# Fitting a nanobody to a carboxyltransferase subunit

A surface that mixes charged side chains, exposed backbone and small nonpolar patches poses a chemical problem: a binder must compensate each polar group for the water it displaces. The target here, the methylmalonyl-CoA carboxyltransferase 1.3S subunit from Rothia, presented such a surface.

Target sequence: MPQNSNSPQHPNEHTLHSNQDDLGPTIVCAPFAGYLTLLVGQGEHVDAGQKLAIVEALKVETLVTARTHGRVGRITHTDGSYVTGGQLLLTIVPE

Starting nanobody: QVQLQESGGGLVQAGGSLRLSCAASGFIASIYRVGWYRQAPGKEREFVAAIKSDGSIDYADSVKGRFTISRDNAKNTVYLQMNSLKPEDTAVYYCAANVEIRRGYHQYWGQGTQVTVSS

Predicted structure:
């Protein structure tokens, strides 16, 4: 399908609070079911590549890292809780 | 394993200051981030400040300009200097250390220290 590029270019003239335009929060989900360890707090700034959480199942653990920079928004689970694969863990809100 | 002990909490009048300490012991060489968090009764625990091993620092917006995080590597201690305290800062304050080792990633918590700010 062709890209609909009728949207204006988004130059660095976003002097208004523009995080509501086309740039919604980045959603961070559990890669599989397991126990959650949170490595960041709600409201904390994060850079791309920053370690956000560990999900641990039996003898396997996976590090969940930030794909974008921003500020940690809602954290939807408590530390140590069980999560399922694909489940929302937290958001990263553009600043 | 890493053990953390917070200290320095107490009762202070609004406008006052306190300095919290987070002393680390055990396998401390692998700590890459120390964070301060706080939890008031009936509220979720919230992020306050963090310092990473590379020296980078971040603050929650609610404390910027009033709180300063710092580290003394000789004492393996991270400090939270809290100035211009408000009743809204009343909470149990916790420190947490994030550890990276060859066999995984871990987070360790202190037991917390109470800060009470009276008006």
């Amino acid at each position: 399908m062709p890209q609909n590029s009728n949207s204006p270019q988004h130059p660095n003239e976003h002097t208004l609070h523009s995080n509501q335009d086309d740039l919604g929060p980045t959603i961070v989900c559990a890669p599989f079911a397991g126990y959650l360890t949170l490595l960041v707090g709600q409201g904390e700034h994060v850079d791309a590549g920053q370690k956000l959480a560990i999900v641990e199942a039996l003898k396997v653990e996976t590090l969940v890292t930030a794909r974008t920079h921003g500020r940690v928004g809602r954290i939807t689970h408590t530390d140590g809780s069980y999560v399922t694969g694909g489940q929302l863990l937290l958001t990263i809100v553009p600043e | 394993q890493v053990q953390l002990q917070e200290s320095g909490g107490g009762l202070v009048q609004a406008g006052g200051s306190l300095r919290l300490s987070c002393a680390a012991s055990g396998f401390i060489a692998s700590i890459y981030r120390v964070g301060w968090y706080r939890q008031a009764p009936g509220k979720e625990r919230e992020f306050v400040a963090a310092i990473k091993s590379d020296g980078s620092i971040d603050y929650a917006d609610s404390v910027k300009g009033r709180f300063t995080i710092s580290r003394d590597n000789a004492k393996n201690t991270v400090y939270l200097q809290m100035n211009s305290l408000k009743p809204e800062d009343t909470a149990v304050y916790y420190c947490a250390a994030n550890v990276e080792i060859r066999r995984g990633y871990h987070q360790y918590w202190g037991q917390g220290t109470q800060v009470t700010v009276s008006s």

All structures and binding outcomes were predictions from modelled interfaces, not measurements. Each step changed the best design so far, called the working design. Numbering runs sequentially along each chain, not by an antibody scheme.

## Step 1: Lys52 to Gly

The binder's Lys52, in CDR2, hydrogen-bonded to target Gln50. The Gly variant was compared with the starting design, and its predicted binding was far worse. It had no reliable bound arrangement, perhaps because glycine could not reach Gln50.

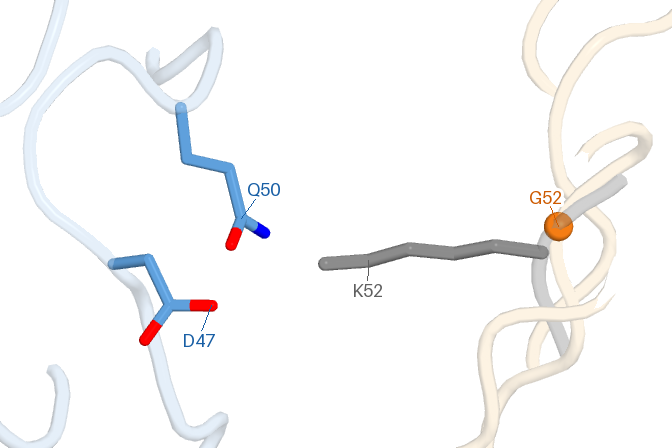
Lys52 to Gly near target Asp47 and Gln50, with the old side chain gray, the new residue orange and target residues blue. The close-ups each come from a single predicted structure, whose polar contacts are dashed; the description keeps to bonds found in a majority of the models.

## Step 2: Arg33 to Tyr

In CDR1, the binder's Arg33 formed a salt bridge with target Glu44. With Tyr there, the nanobody was predicted to bind far worse. Its placement became uncertain, plausibly because a neutral ring could not replace the charge pair.

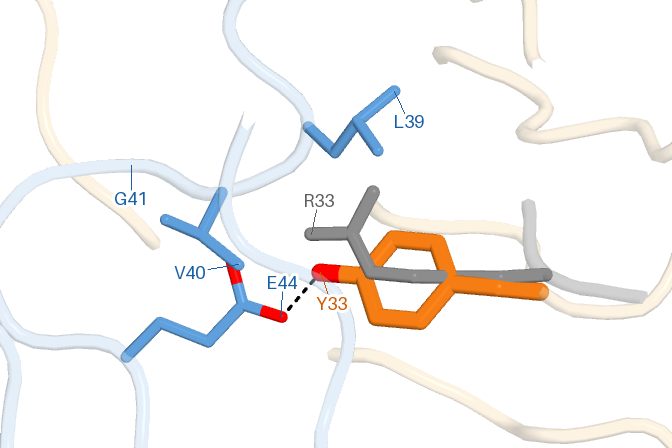
Arg33 to Tyr near target Leu39 and Glu44.

## Step 3: Tyr32 to Lys and Arg33 to Tyr

The binder's Tyr32, which rested against target Lys51, became Lys, while Arg33, the partner of target Glu44, again became Tyr. Modelled engagement was far worse than with the working design. No dependable complex emerged. Tyr33 alone had already been very costly, so the effect of Lys32 remained unknown.

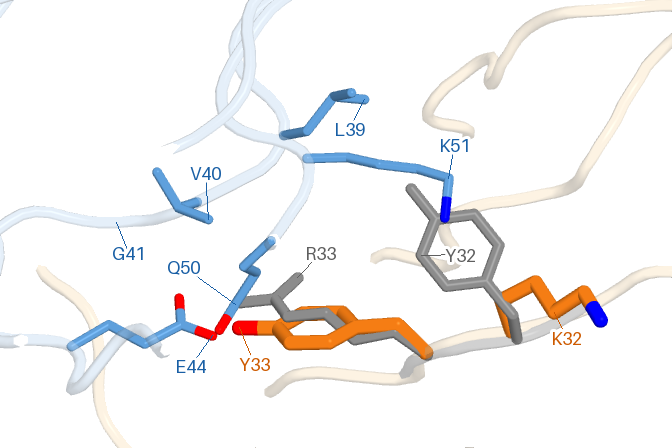
Tyr32 to Lys and Arg33 to Tyr, laid onto the earlier pose, near target Glu44 and Lys51.

## Step 4: Arg33 to Trp

Trp next replaced the binder arginine that paired with target Glu44. Against the working design, its computed binding was far worse. The model found no convincing fit, suggesting that a larger ring was no substitute for charge.

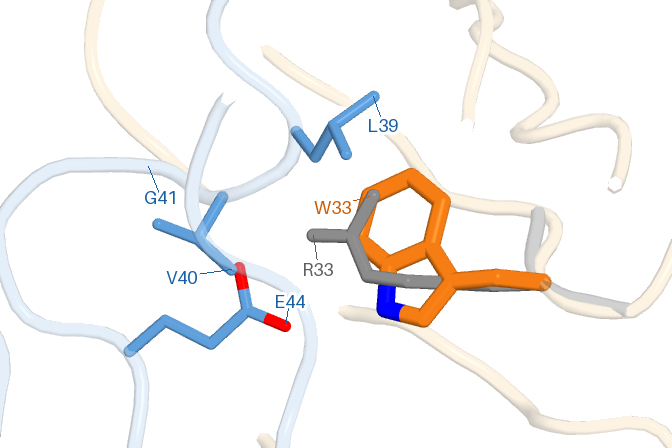
Arg33 to Trp, laid onto the earlier pose, near target Leu39 and Glu44.

## Step 5: Asn98 to Phe

The binder's Asn98, in CDR3, hydrogen-bonded to the backbone of target Leu39. Changing it to Phe left predicted binding far worse. New contacts could not be assigned, but the bulky ring may have covered a backbone group without offering it a hydrogen bond.

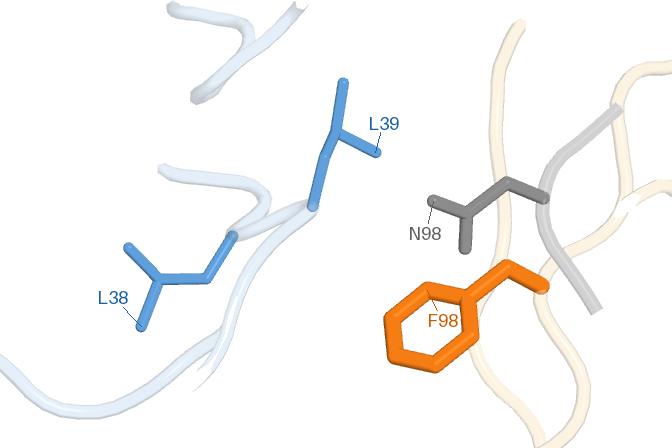
Asn98 to Phe near target Leu38 and Leu39.

## Step 6: Arg33 to Gln

With Gln in place of the binder's Arg33, which bridged to target Glu44, the target was predicted to be engaged less well. The binding geometry was unresolved. Polarity without positive charge appeared insufficient here.

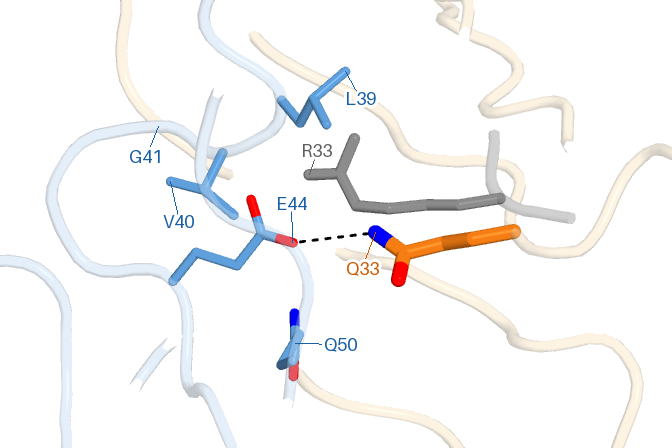
Arg33 to Gln near target Leu39, Glu44 and Gln50.

## Step 7: Lys52 to Ser

Ser replaced the binder's Lys52, the hydrogen-bond partner of target Gln50. Its modelled binding was judged far worse than the working design's. No trustworthy pose resulted. Serine can form hydrogen bonds but, like glycine, probably lacked the reach.

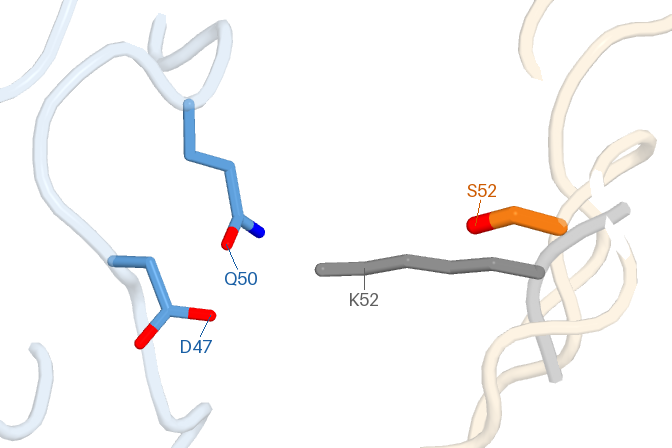
Lys52 to Ser near target Asp47 and Gln50.

## Step 8: Asp58 to Thr

The binder's Asp58, in CDR2, lay against target His45 and hydrogen-bonded to its backbone. With Thr, the nanobody ended up with weaker predicted binding. Its position was uncertain, though threonine's branch close to the main chain may have fitted poorly.

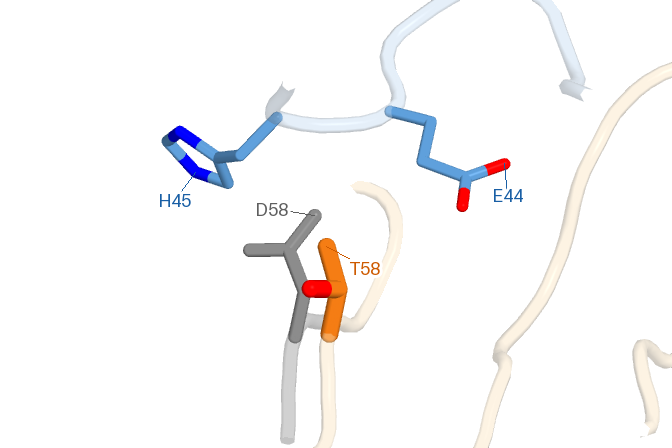
Asp58 to Thr near target Glu44 and His45.

## Step 9: Arg33 to Lys and Asp58 to Glu

The binder's Arg33, paired with target Glu44, became Lys, and its Asp58, against target His45, became Glu. With both in place, computed engagement was worse. No clear pose emerged. Because the charges were preserved, shape probably mattered, though neither change could be singled out.

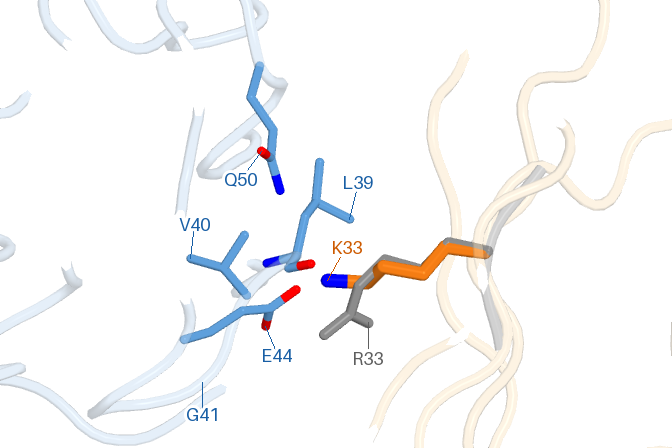
Arg33 to Lys, laid onto the earlier pose, near target Leu39, Glu44 and Gln50.

## Step 10: Asp58 to Gly

Gly replaced the binder aspartate that touched target His45. Set against the working design, still the starting sequence, this variant was predicted to bind worse. It could not be placed reliably, and removing the side chain may have cost contact or loosened the backbone.

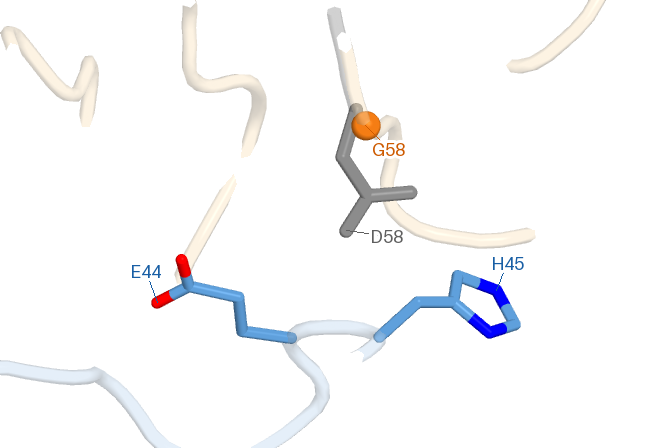
Asp58 to Gly near target Glu44 and His45.

## Step 11: Gln107 to Lys

The binder's Gln107, in CDR3, hydrogen-bonded to the backbone of target Leu38. With Lys there, the nanobody was predicted to bind far better and became the working design.

Lys107 kept the backbone bond, settled against target Thr37 and Asp79, and formed a salt bridge with Asp79. The gain probably came from adding a complementary charge without sacrificing the existing interaction.

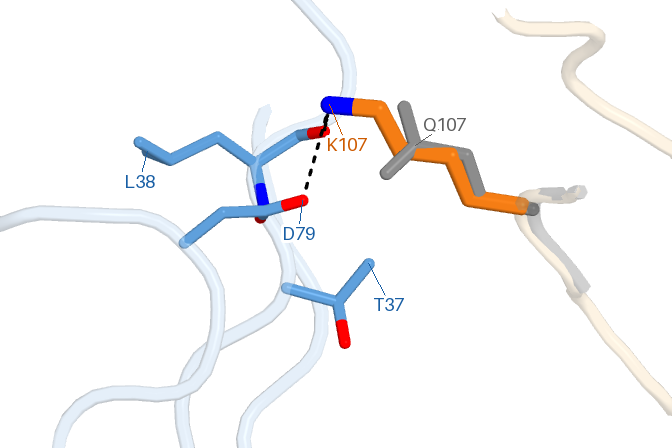
Gln107 to Lys, with the old binder laid onto the new pose, near target Thr37, Leu38 and Asp79.

## Step 12: Arg33 to Gly

The binder's Arg33 now bonded to the backbone of target Leu39 as well as pairing with Glu44. With Gly in its place, modelled engagement was far worse. No credible complex formed, suggesting that arginine still mattered with Lys107 present.

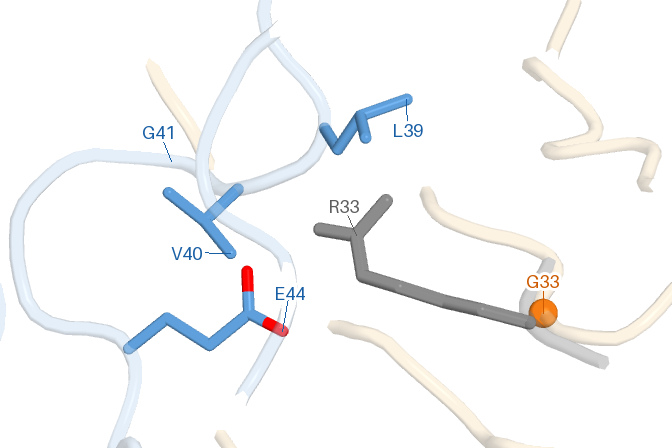
Arg33 to Gly near target Leu39 and Glu44.

## Step 13: Asp58 to Ser

In the working design, Asp58 touched target Glu44 and His45, bonded to the His45 backbone and formed a salt bridge with target Arg71. The Ser variant was assessed against it, and its predicted binding was better. The change was kept.

Ser58 gave up the salt bridge but retained the other contacts, while the binder's Lys52 gained a salt bridge with target Asp47 and close contact with Gln50. A small, neutral hydroxyl group may have sat more comfortably beside acidic Glu44 and let CDR2 settle.

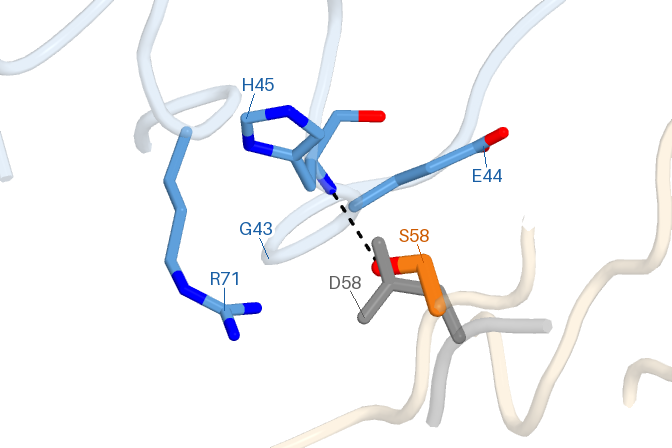
Asp58 to Ser near target Glu44, His45 and Arg71.

## Step 14: Ser58 to Asn

The binder's Ser58, against target Glu44 and His45, became Asn. The nanobody ended up with far worse computed binding. Asn58 kept the same local contacts, but the pose moved, and binder Lys52 lost its bridge to target Asp47 and its packing against Gln50. The larger side chain apparently exacted its cost elsewhere in the loop.

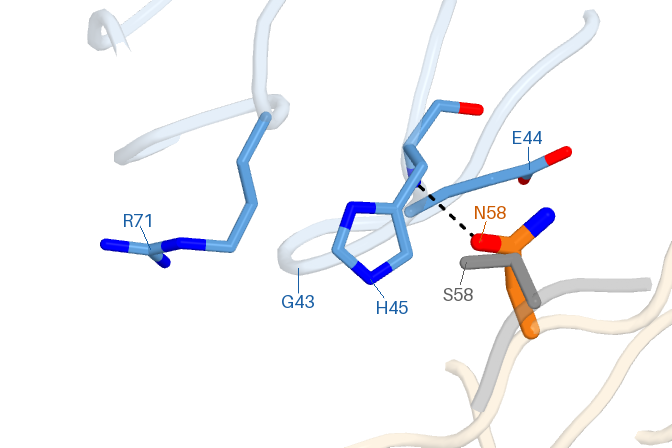
Ser58 to Asn near target Glu44, His45 and Arg71.

## Step 15: Arg33 to Phe

With Phe replacing the binder's Arg33, the charge partner of target Glu44, predicted engagement was far worse. The ring touched Glu44 without a salt bridge, and the nanobody shifted.

Binder Phe47 gained a backbone hydrogen bond with target Gln42, and Lys107 gained contact with target Leu39. However, binder Lys52 no longer lay against target Gln50, and Ser58 lost its hold on target His45. The new contacts apparently could not repay these losses.

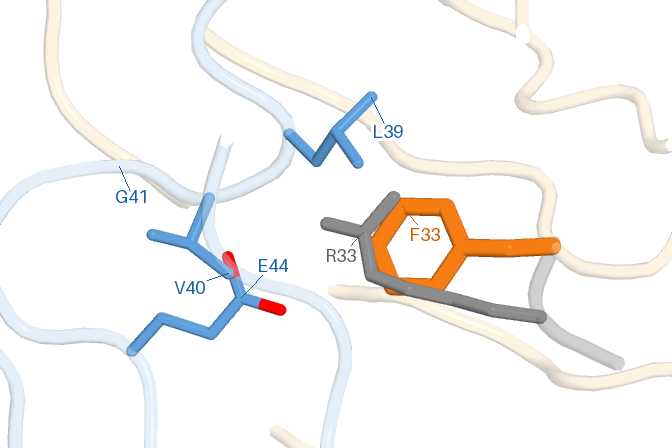
Arg33 to Phe near target Leu39 and Glu44.

## Step 16: Gly104 to Arg and Tyr105 to Asp

In the binder's CDR3, Gly104, which only grazed target Glu61, became Arg. Tyr105, which lay against target Lys51, Ile54 and Leu63 and made a backbone hydrogen bond with Glu61, became Asp. Compared with the working design, the variant's modelled binding was better, and both changes were carried forward.

Arg104 formed a salt bridge with target Glu61, while Asp105 kept tyrosine's packing partners and added a salt bridge with target Lys51. Better charge matching was the likely reason, although neither change was tested alone.

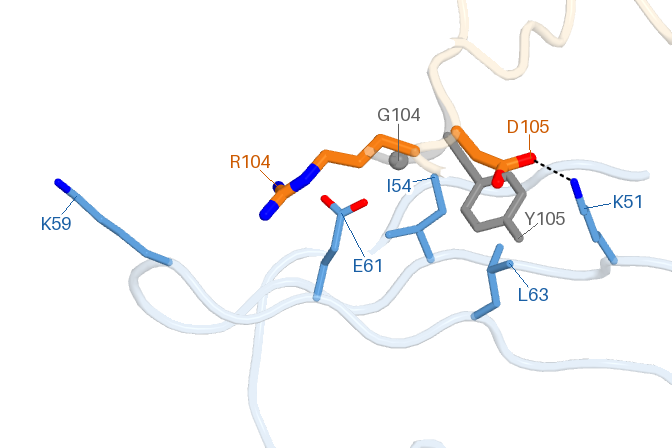
Gly104 to Arg and Tyr105 to Asp near target Lys51, Ile54, Glu61 and Leu63.

## Step 17: Ser58 to Lys and Arg104 to His

The binder's Ser58, which touched target Glu44 and bonded to the His45 backbone, became Lys, and its Arg104, paired with target Glu61, became His. With both in place, the target was predicted to be engaged far less well. The bound arrangement was uncertain. Crowding by lysine, loss of charge with a mostly neutral histidine, or both could have been responsible.

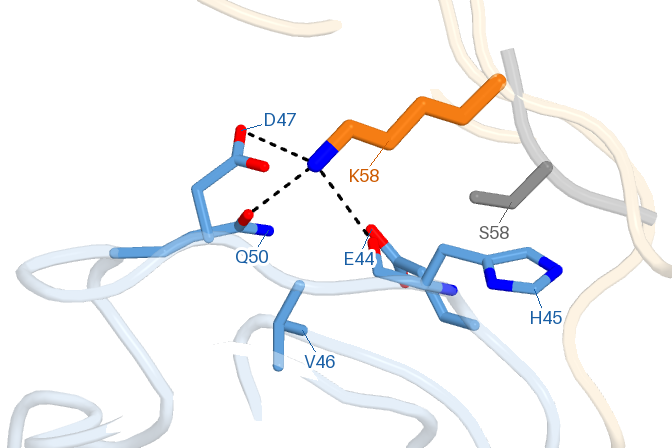
Ser58 to Lys near target Glu44, His45 and Asp47.

## The resulting design

The best design overall came from step 16 and carried Asp58 to Ser, Gly104 to Arg, Tyr105 to Asp and Gln107 to Lys. Its interface was modelled with confidence, and its predicted binding was far better than the starting nanobody's.

Final sequence: QVQLQESGGGLVQAGGSLRLSCAASGFIASIYRVGWYRQAPGKEREFVAAIKSDGSISYADSVKGRFTISRDNAKNTVYLQMNSLKPEDTAVYYCAANVEIRRRDHKYWGQGTQVTVSS

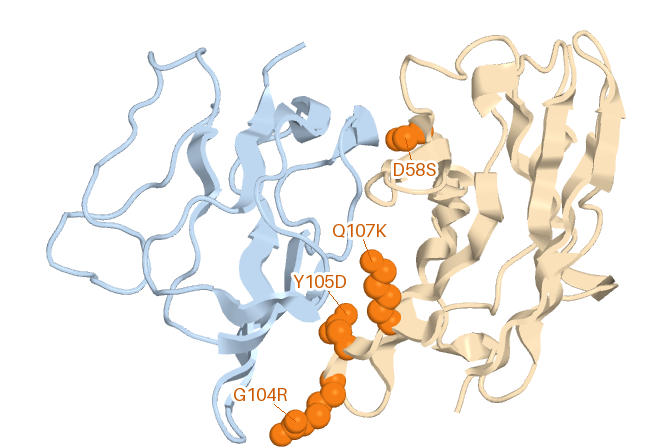
The final complex, with the target pale blue, the binder pale orange and side chains that differ from the start as orange spheres.

## What this target wants from a binder

The predictions favored long, positive binder side chains facing the target's acids: Arg33 at Glu44, Lys52 at Asp47, Arg104 at Glu61 and Lys107 at Asp79. Conversely, binder Glu100 and Asp105 met target Lys51, and binder Asp61 met target Arg71. Arg104 and Asp105 were supported only as a pair.

They also favored hydrogen bonds to exposed target backbone, from Lys107 to Leu38, from Arg33 and Asn98 to Leu39, and from Ser58 to His45. Binder position 58 did best with small, polar serine. The binder's Tyr32 and Phe47 supplied aromatic packing, the former against target Lys51 and the latter against Gly41 and Glu44.

The predictions argued against replacing the binder's Arg33, especially with a ring or glycine, shortening Lys52, or putting phenylalanine at position 98. At position 58, they disfavored both glycine and the side chains tried that were larger than serine.